The target was an HNH endonuclease signature motif containing protein from Dyadobacter, possibly just one domain of it.

Target sequence: MRRKQQSSLATRTKTEILKIRNCRLWRNHVRVQQLIDFPWCQKCYERAKLTPAQEVDHIIPLEEGGEAFDPKNLKSLCKRCHVIKSAEEARNRAKKKNKLNRTITLHQH

Starting nanobody, numbered sequentially along the chain: QVQLVESGGGLVQAGGSLRLSCAASGFIFGKNILYWYRQAPGKEREWVAAISGGDGSTEYADSVKGRFTISRDNAKNTVYLQMNSLKPEDTAVYYCYVRTRKQYWGQGTQVTVSA

Structure prediction before any mutation:
Amino acid sequence: MRRKQQSSLATRTKTEILKIRNCRLWRNHVRVQQLIDFPWCQKCYERAKLTPAQEVDHIIPLEEGGEAFDPKNLKSLCKRCHVIKSAEEARNRAKKKNKLNRTITLHQH
Amino acid sequence: QVQLVESGGGLVQAGGSLRLSCAASGFIFGKNILYWYRQAPGKEREWVAAISGGDGSTEYADSVKGRFTISRDNAKNTVYLQMNSLKPEDTAVYYCYVRTRKQYWGQGTQVTVSA
């Protein structure tokens, strides 16, 4: 649990994201169709490697307000590439919060 | 062979309504996801709504939720966008879109909402 030092620009809560991922249009149609249309990991494909996709990733993350159901905001990834991308996004969000907290702490003297 | 043709655009006063149609041919309409997009002058094309041909699931962009309704008529191989409570910011060319192994766009229909 963190002290409230965050920006007012937070775009979606965890509850909102879970609601999106559990809805029928996503689970049964949009996600499924993305994997049919792009069955290979698009990140590995950039490296001339054919790896089966297993996950559908939002190019602009749902946490950052990216469109959930717009196929132009979707990318097919293998599990490894999806994990790497998700971890990088989580680290970047954490770095922003830690810098803000450190700045506020230094000014509290 | 896939062809999408939009119709029903026009000029309407704010608060008014329009119904757009998109007639599709050259594919089996029943399983495809059909989308509406719009593009205002000088802006990127943005997603508006989607409907699944499978179970009829729908979703909407936040800017239109509660005002627009997407529906389909399988017998006519046609998708509709009912637009109510129109605002000047809804002014755009509206495109119907389907993605199979290829991406297919209609020619678009102009919607203009006057203050």

All structures and binding changes here were predicted by a computational model, and none was measured.

## Mutant 1: tyrosine at 99

Tyrosine in place of Arg99, in the binder's CDR3, was predicted to be highly unfavorable to binding relative to the starting design, which served as the reference. Arg99 had formed a hydrogen bond with target Gln34 and a salt bridge with Asp37, while resting against Phe38. Tyrosine lacked the charge for such a bridge, although the mutant could not be placed reliably enough to read its contacts.

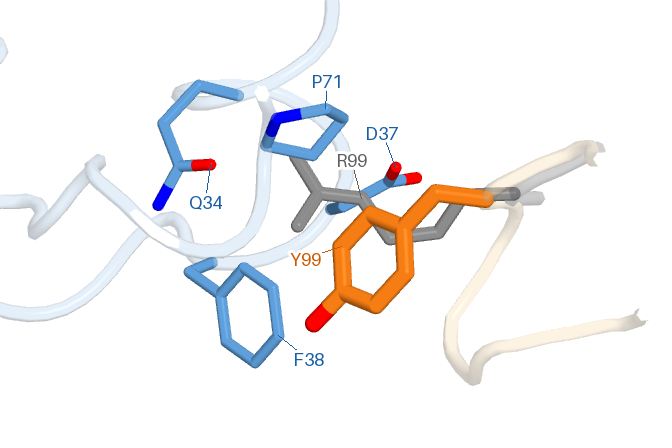
Tyrosine in place of binder Arg99 near target Gln34, Asp37, Phe38 and Pro71, with the old side chain gray, the new one orange and target residues blue. Here and below, any dashes link polar atoms that lie close in one sampled model; the text counts only contacts that most of the models share.

## Mutant 2: lysine at 99

With lysine in place of Arg99, the binder was predicted to hold the target far more loosely than the reference did. The modelled arrangement was again uncertain. Since lysine kept the positive charge, the site probably needed something more, such as arginine's longer reach or its flat guanidinium group, which can donate several hydrogen bonds.

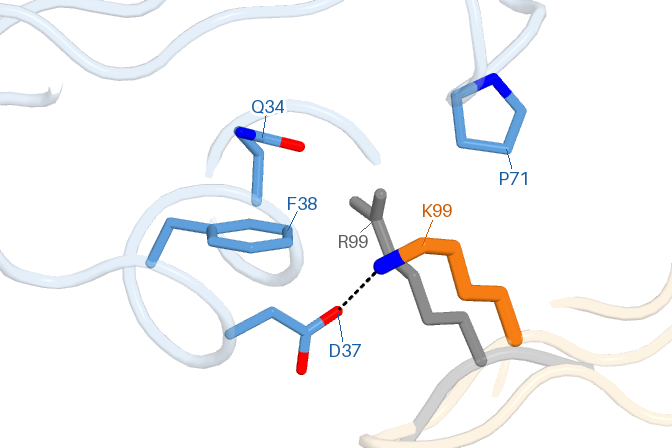
Lysine in place of binder Arg99, with target Gln34, Asp37, Phe38 and Pro71.

## Mutant 3: phenylalanine at 59

Phenylalanine in place of Glu59, in CDR2, appeared to compromise predicted binding severely. The glutamate had lain against target Leu25 and Phe69, hydrophobic neighbors that might have seemed to invite a ring. The ring may have fitted poorly, but without a dependable model of the complex the cause remained open.

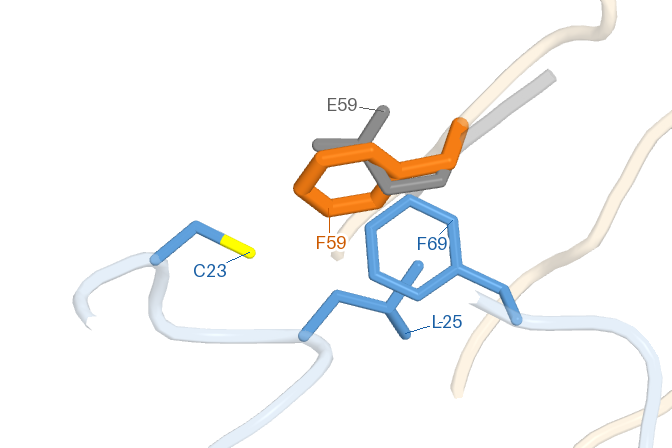
Phenylalanine in place of binder Glu59, with target Cys23, Leu25 and Phe69.

## Mutant 4: lysine at 101

With lysine in place of Arg101, in CDR3, the binder's predicted hold on the target stayed about the same. Both side chains only grazed target Asp37, so the exchange of one cation for another had little to disturb. The starting design remained the reference.

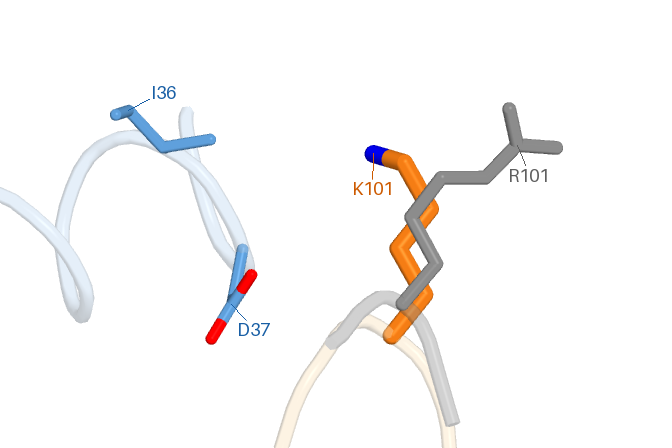
Lysine in place of binder Arg101, with target Ile36 and Asp37.

## Mutant 5: arginine at 32

Arginine in place of Asn32, in CDR1, was predicted to be highly favorable to binding. The asparagine had made no lasting contact, whereas the longer, positively charged arginine formed a salt bridge with Asp37 on a target helix.

Other contacts shifted too. Binder Tyr97 settled against target Pro71 and binder Arg101 against Asp37, while Ser52 lost its hydrogen bond to target His29 and Arg99 gave up its own bridge to Asp37. The gain plausibly came from the new pairing together with this closer packing. The edit was carried forward, and this mutant became the reference.

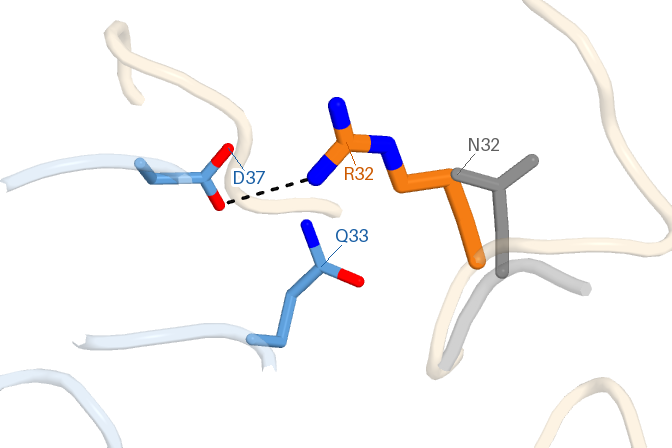
Arginine in place of binder Asn32, with target Gln33 and Asp37.

## Mutant 6: tyrosine at 99, alongside Arg32

With tyrosine in place of Arg99, the binder was modelled as holding the target far more loosely than the new reference did. Here Arg99 had hydrogen-bonded to target Gln34 and leaned on Phe38 and Pro71. Tyrosine lay against Asp37 and Phe38 but lost Gln34 and Pro71, and binder Arg101 slipped off Asp37. Arg99 thus seemed to matter even when it supplied no salt bridge.

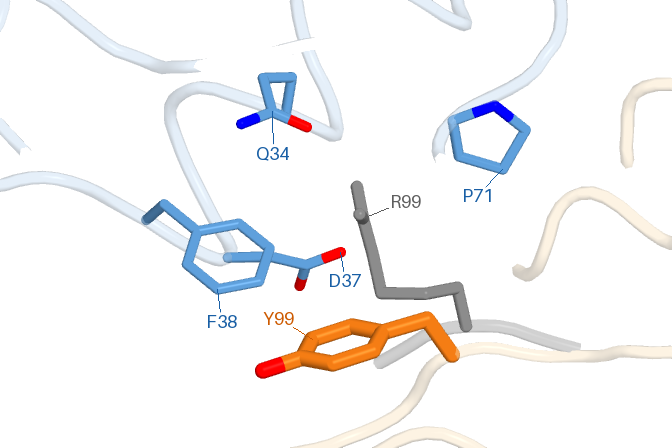
Tyrosine in place of binder Arg99, with target Gln34, Asp37, Phe38 and Pro71.

## Mutant 7: asparagine at 99

Asparagine in place of Arg99 appeared to compromise predicted binding heavily. The short amide only brushed target Asp37 and Phe38 and made no hydrogen bond to Gln34. A new contact between binder Ile33 and target Gln33 did not compensate. Taken with tyrosine and lysine, this suggested that the position depended on arginine's particular combination of length, shape and hydrogen bonding.

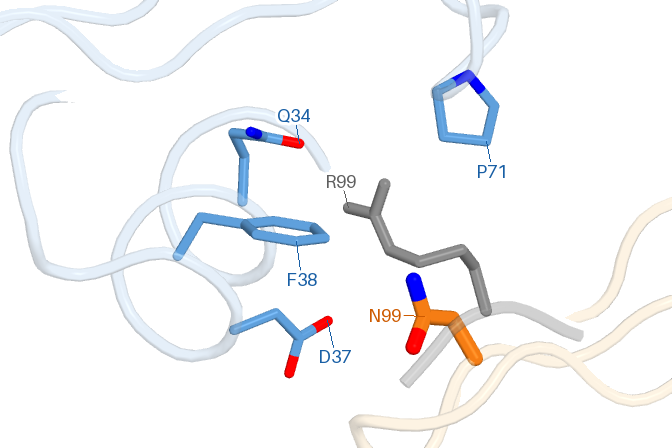
Asparagine in place of binder Arg99, with target Gln34, Asp37, Phe38 and Pro71.

## Mutant 8: histidine at 35

With histidine in place of Tyr35, in CDR1, the binder's hold was expected to loosen. Both rings sat against target Pro71, so the contacts alone did not explain the loss. Proline often stacks well on an electron-rich aromatic face, and the smaller, more polar histidine may have offered a poorer surface.

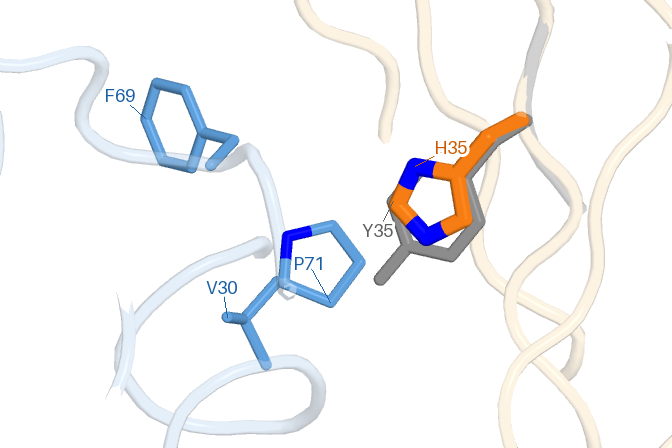
Histidine in place of binder Tyr35, with target Val30, Phe69 and Pro71.

## Mutant 9: alanine at 52

Alanine in place of Ser52, in CDR2, seemed inconsequential for predicted binding. Each small side chain nestled against target His29. The serine's hydrogen bond had already disappeared when Arg32 arrived, which probably explained why its hydroxyl was dispensable. The reference kept serine.

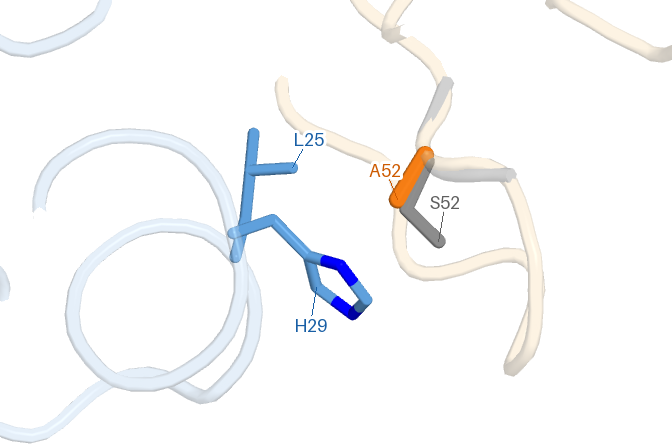
Alanine in place of binder Ser52, with target Leu25 and His29.

## Mutant 10: aspartate at 59

With aspartate in place of Glu59, the binder was predicted to hold the target more loosely than the reference did. Glutamate had touched both Leu25 and Phe69 of the target, but aspartate, one methylene shorter, reached only Phe69. The charge was unchanged, so fit was the likelier cause. Given the phenylalanine result, the site seemed to suit a side chain that was long enough but also slender.

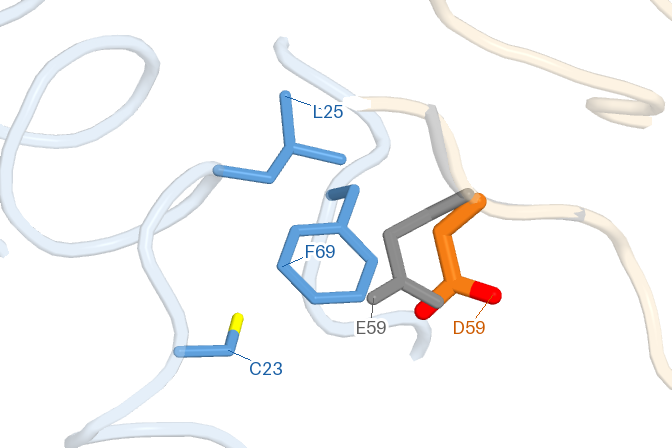
Aspartate in place of binder Glu59, with target Cys23, Leu25 and Phe69.

## Mutant 11: proline at 53

Proline in place of Gly53, in CDR2, appeared to boost predicted binding. Glycine had made no persistent contact, whereas the proline ring rested against target His29. Proline also restricts the backbone, so it may have steadied the loop while adding contact surface. This mutant, carrying Arg32 and Pro53, became the reference.

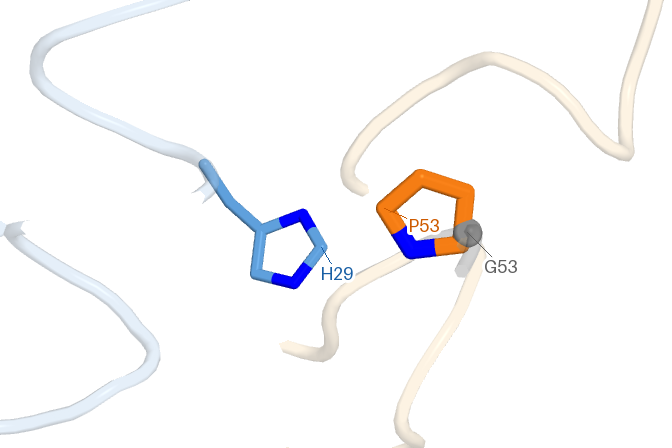
Proline in place of binder Gly53, with target His29.

## Mutant 12: threonine at 54

With threonine in place of Gly54, the next residue in CDR2, the binder's hold was expected to stay much as it was. Like the glycine, threonine merely skimmed target His29. The loop apparently had room for the side chain but gained nothing from it, and the edit was not kept.

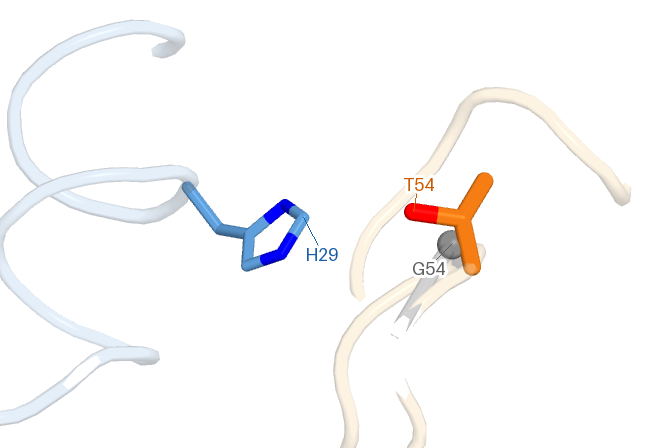
Threonine in place of binder Gly54, with target His29.

## Mutant 13: valine at 33

Valine in place of Ile33, in CDR1, was predicted to make little difference to binding. Isoleucine had covered target His29 and Val30, while the shorter valine kept only His29. The Val30 contact therefore seemed to contribute little. Isoleucine stayed in the reference.

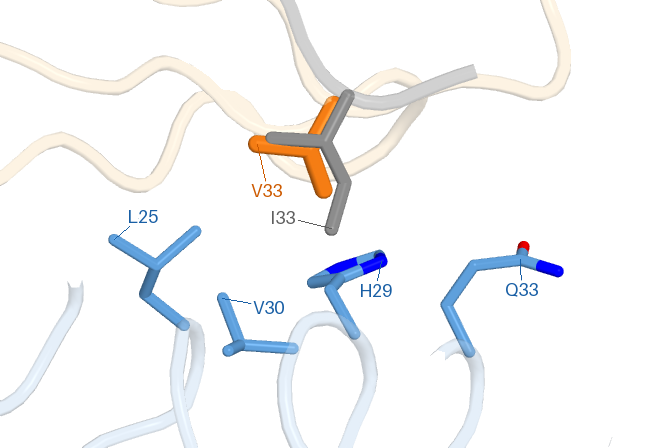
Valine in place of binder Ile33, with target Leu25, His29, Val30 and Gln33.

## Mutant 14: threonine at 28

With threonine in place of Ile28, in CDR1, the binder was modelled as holding the target about as tightly as the reference did. Neither residue engaged the target consistently, which probably explained why a more polar side chain went unnoticed. The reference was unchanged.

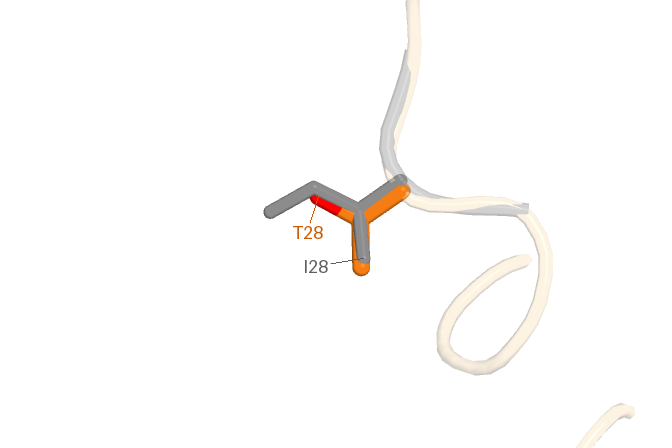
Threonine in place of binder Ile28, with no target residue near enough to be drawn.

## Mutant 15: serine at 102

Serine in place of Lys102, in CDR3, appeared neutral for predicted binding and was not carried forward. Neither side chain had a stable partner on the target. Positive charge thus seemed to matter at specific sites, and could be spared at this one.

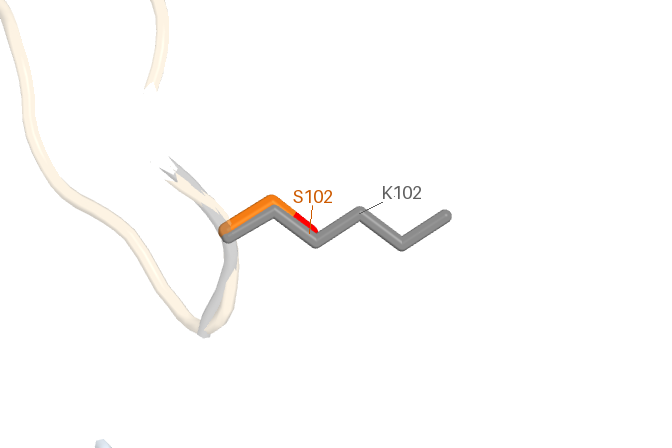
Serine in place of binder Lys102, with no target residue near enough to be drawn.

## Mutant 16: tyrosine at 32

With tyrosine in place of Arg32, the binder's hold was expected to loosen sharply. The salt bridge from this position to target Asp37 vanished, and tyrosine found no lasting contact. Binder Arg99 resumed its bridge to Asp37 but left Phe38, binder Arg101 lost its contact with Asp37, and binder Tyr37 gained one with target Lys72.

Both uncharged residues seen at position 32, asparagine and tyrosine, therefore left Asp37 to Arg99, and both fared much worse. The better arrangement appeared to be a division of labor, with Arg32 taking Asp37 and Arg99 attending to Gln34 and Phe38.

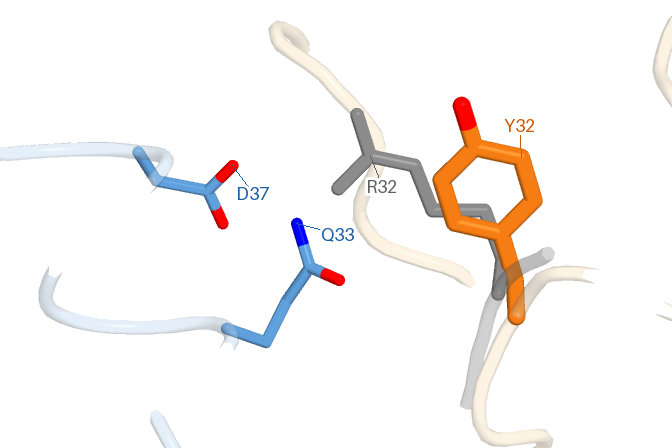
Tyrosine in place of binder Arg32, with target Gln33 and Asp37.

## Mutant 17: lysine at 101, alongside Arg32 and Pro53

Lysine in place of Arg101 seemed inconsequential for predicted binding in this reference too. Arginine had rested against target Asp37, while lysine donated a hydrogen bond to that residue's backbone. The two interactions were apparently of similar worth, and arginine was retained.

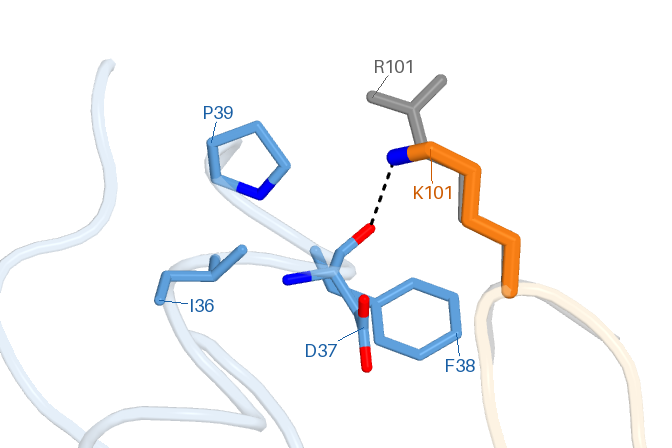
Lysine in place of binder Arg101, with target Ile36, Asp37, Phe38 and Pro39.

## The final design and the target's preferences

The best design overall was mutant 11, with arginine in place of Asn32 and proline in place of Gly53. Its interface was modelled with confidence, and it was predicted to bind far better than the starting nanobody.

Final sequence: QVQLVESGGGLVQAGGSLRLSCAASGFIFGKRILYWYRQAPGKEREWVAAISPGDGSTEYADSVKGRFTISRDNAKNTVYLQMNSLKPEDTAVYYCYVRTRKQYWGQGTQVTVSA

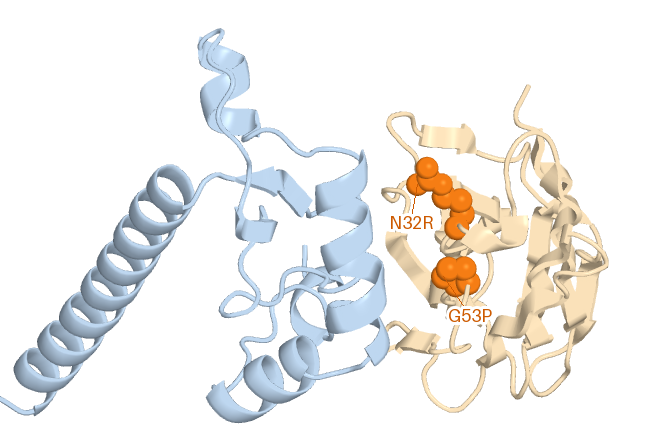
The whole final complex, with the target pale blue, the binder pale orange and the side chains that differ from the start as orange spheres.

The predictions favored two binder arginines above all: Arg32 to pair with target Asp37, and Arg99 to hydrogen-bond with Gln34 and lie against Phe38. They also favored proline at 53 against target His29, tyrosine's broad ring at 35 against Pro71, and glutamate's slender reach at 59 across Leu25 and Phe69.

Other contacts were present but never tested by an edit. Binder Asp55 formed a salt bridge with target Arg24 and a hydrogen bond with His29, and binder Ser57 and Tyr97 touched Leu25 and Pro71, respectively. From the framework, Tyr37 hydrogen-bonded to target Asp70, Trp47 covered Glu67, Phe69 and Asp70, and Trp105 met Lys72.

Binder positions 28, 33, 52, 54, 101 and 102 tolerated the replacements tried. The predictions argued against an uncharged residue at 32, a smaller ring at 35, a shorter or aromatic side chain at 59, and any of the tested substitutes for Arg99, even lysine.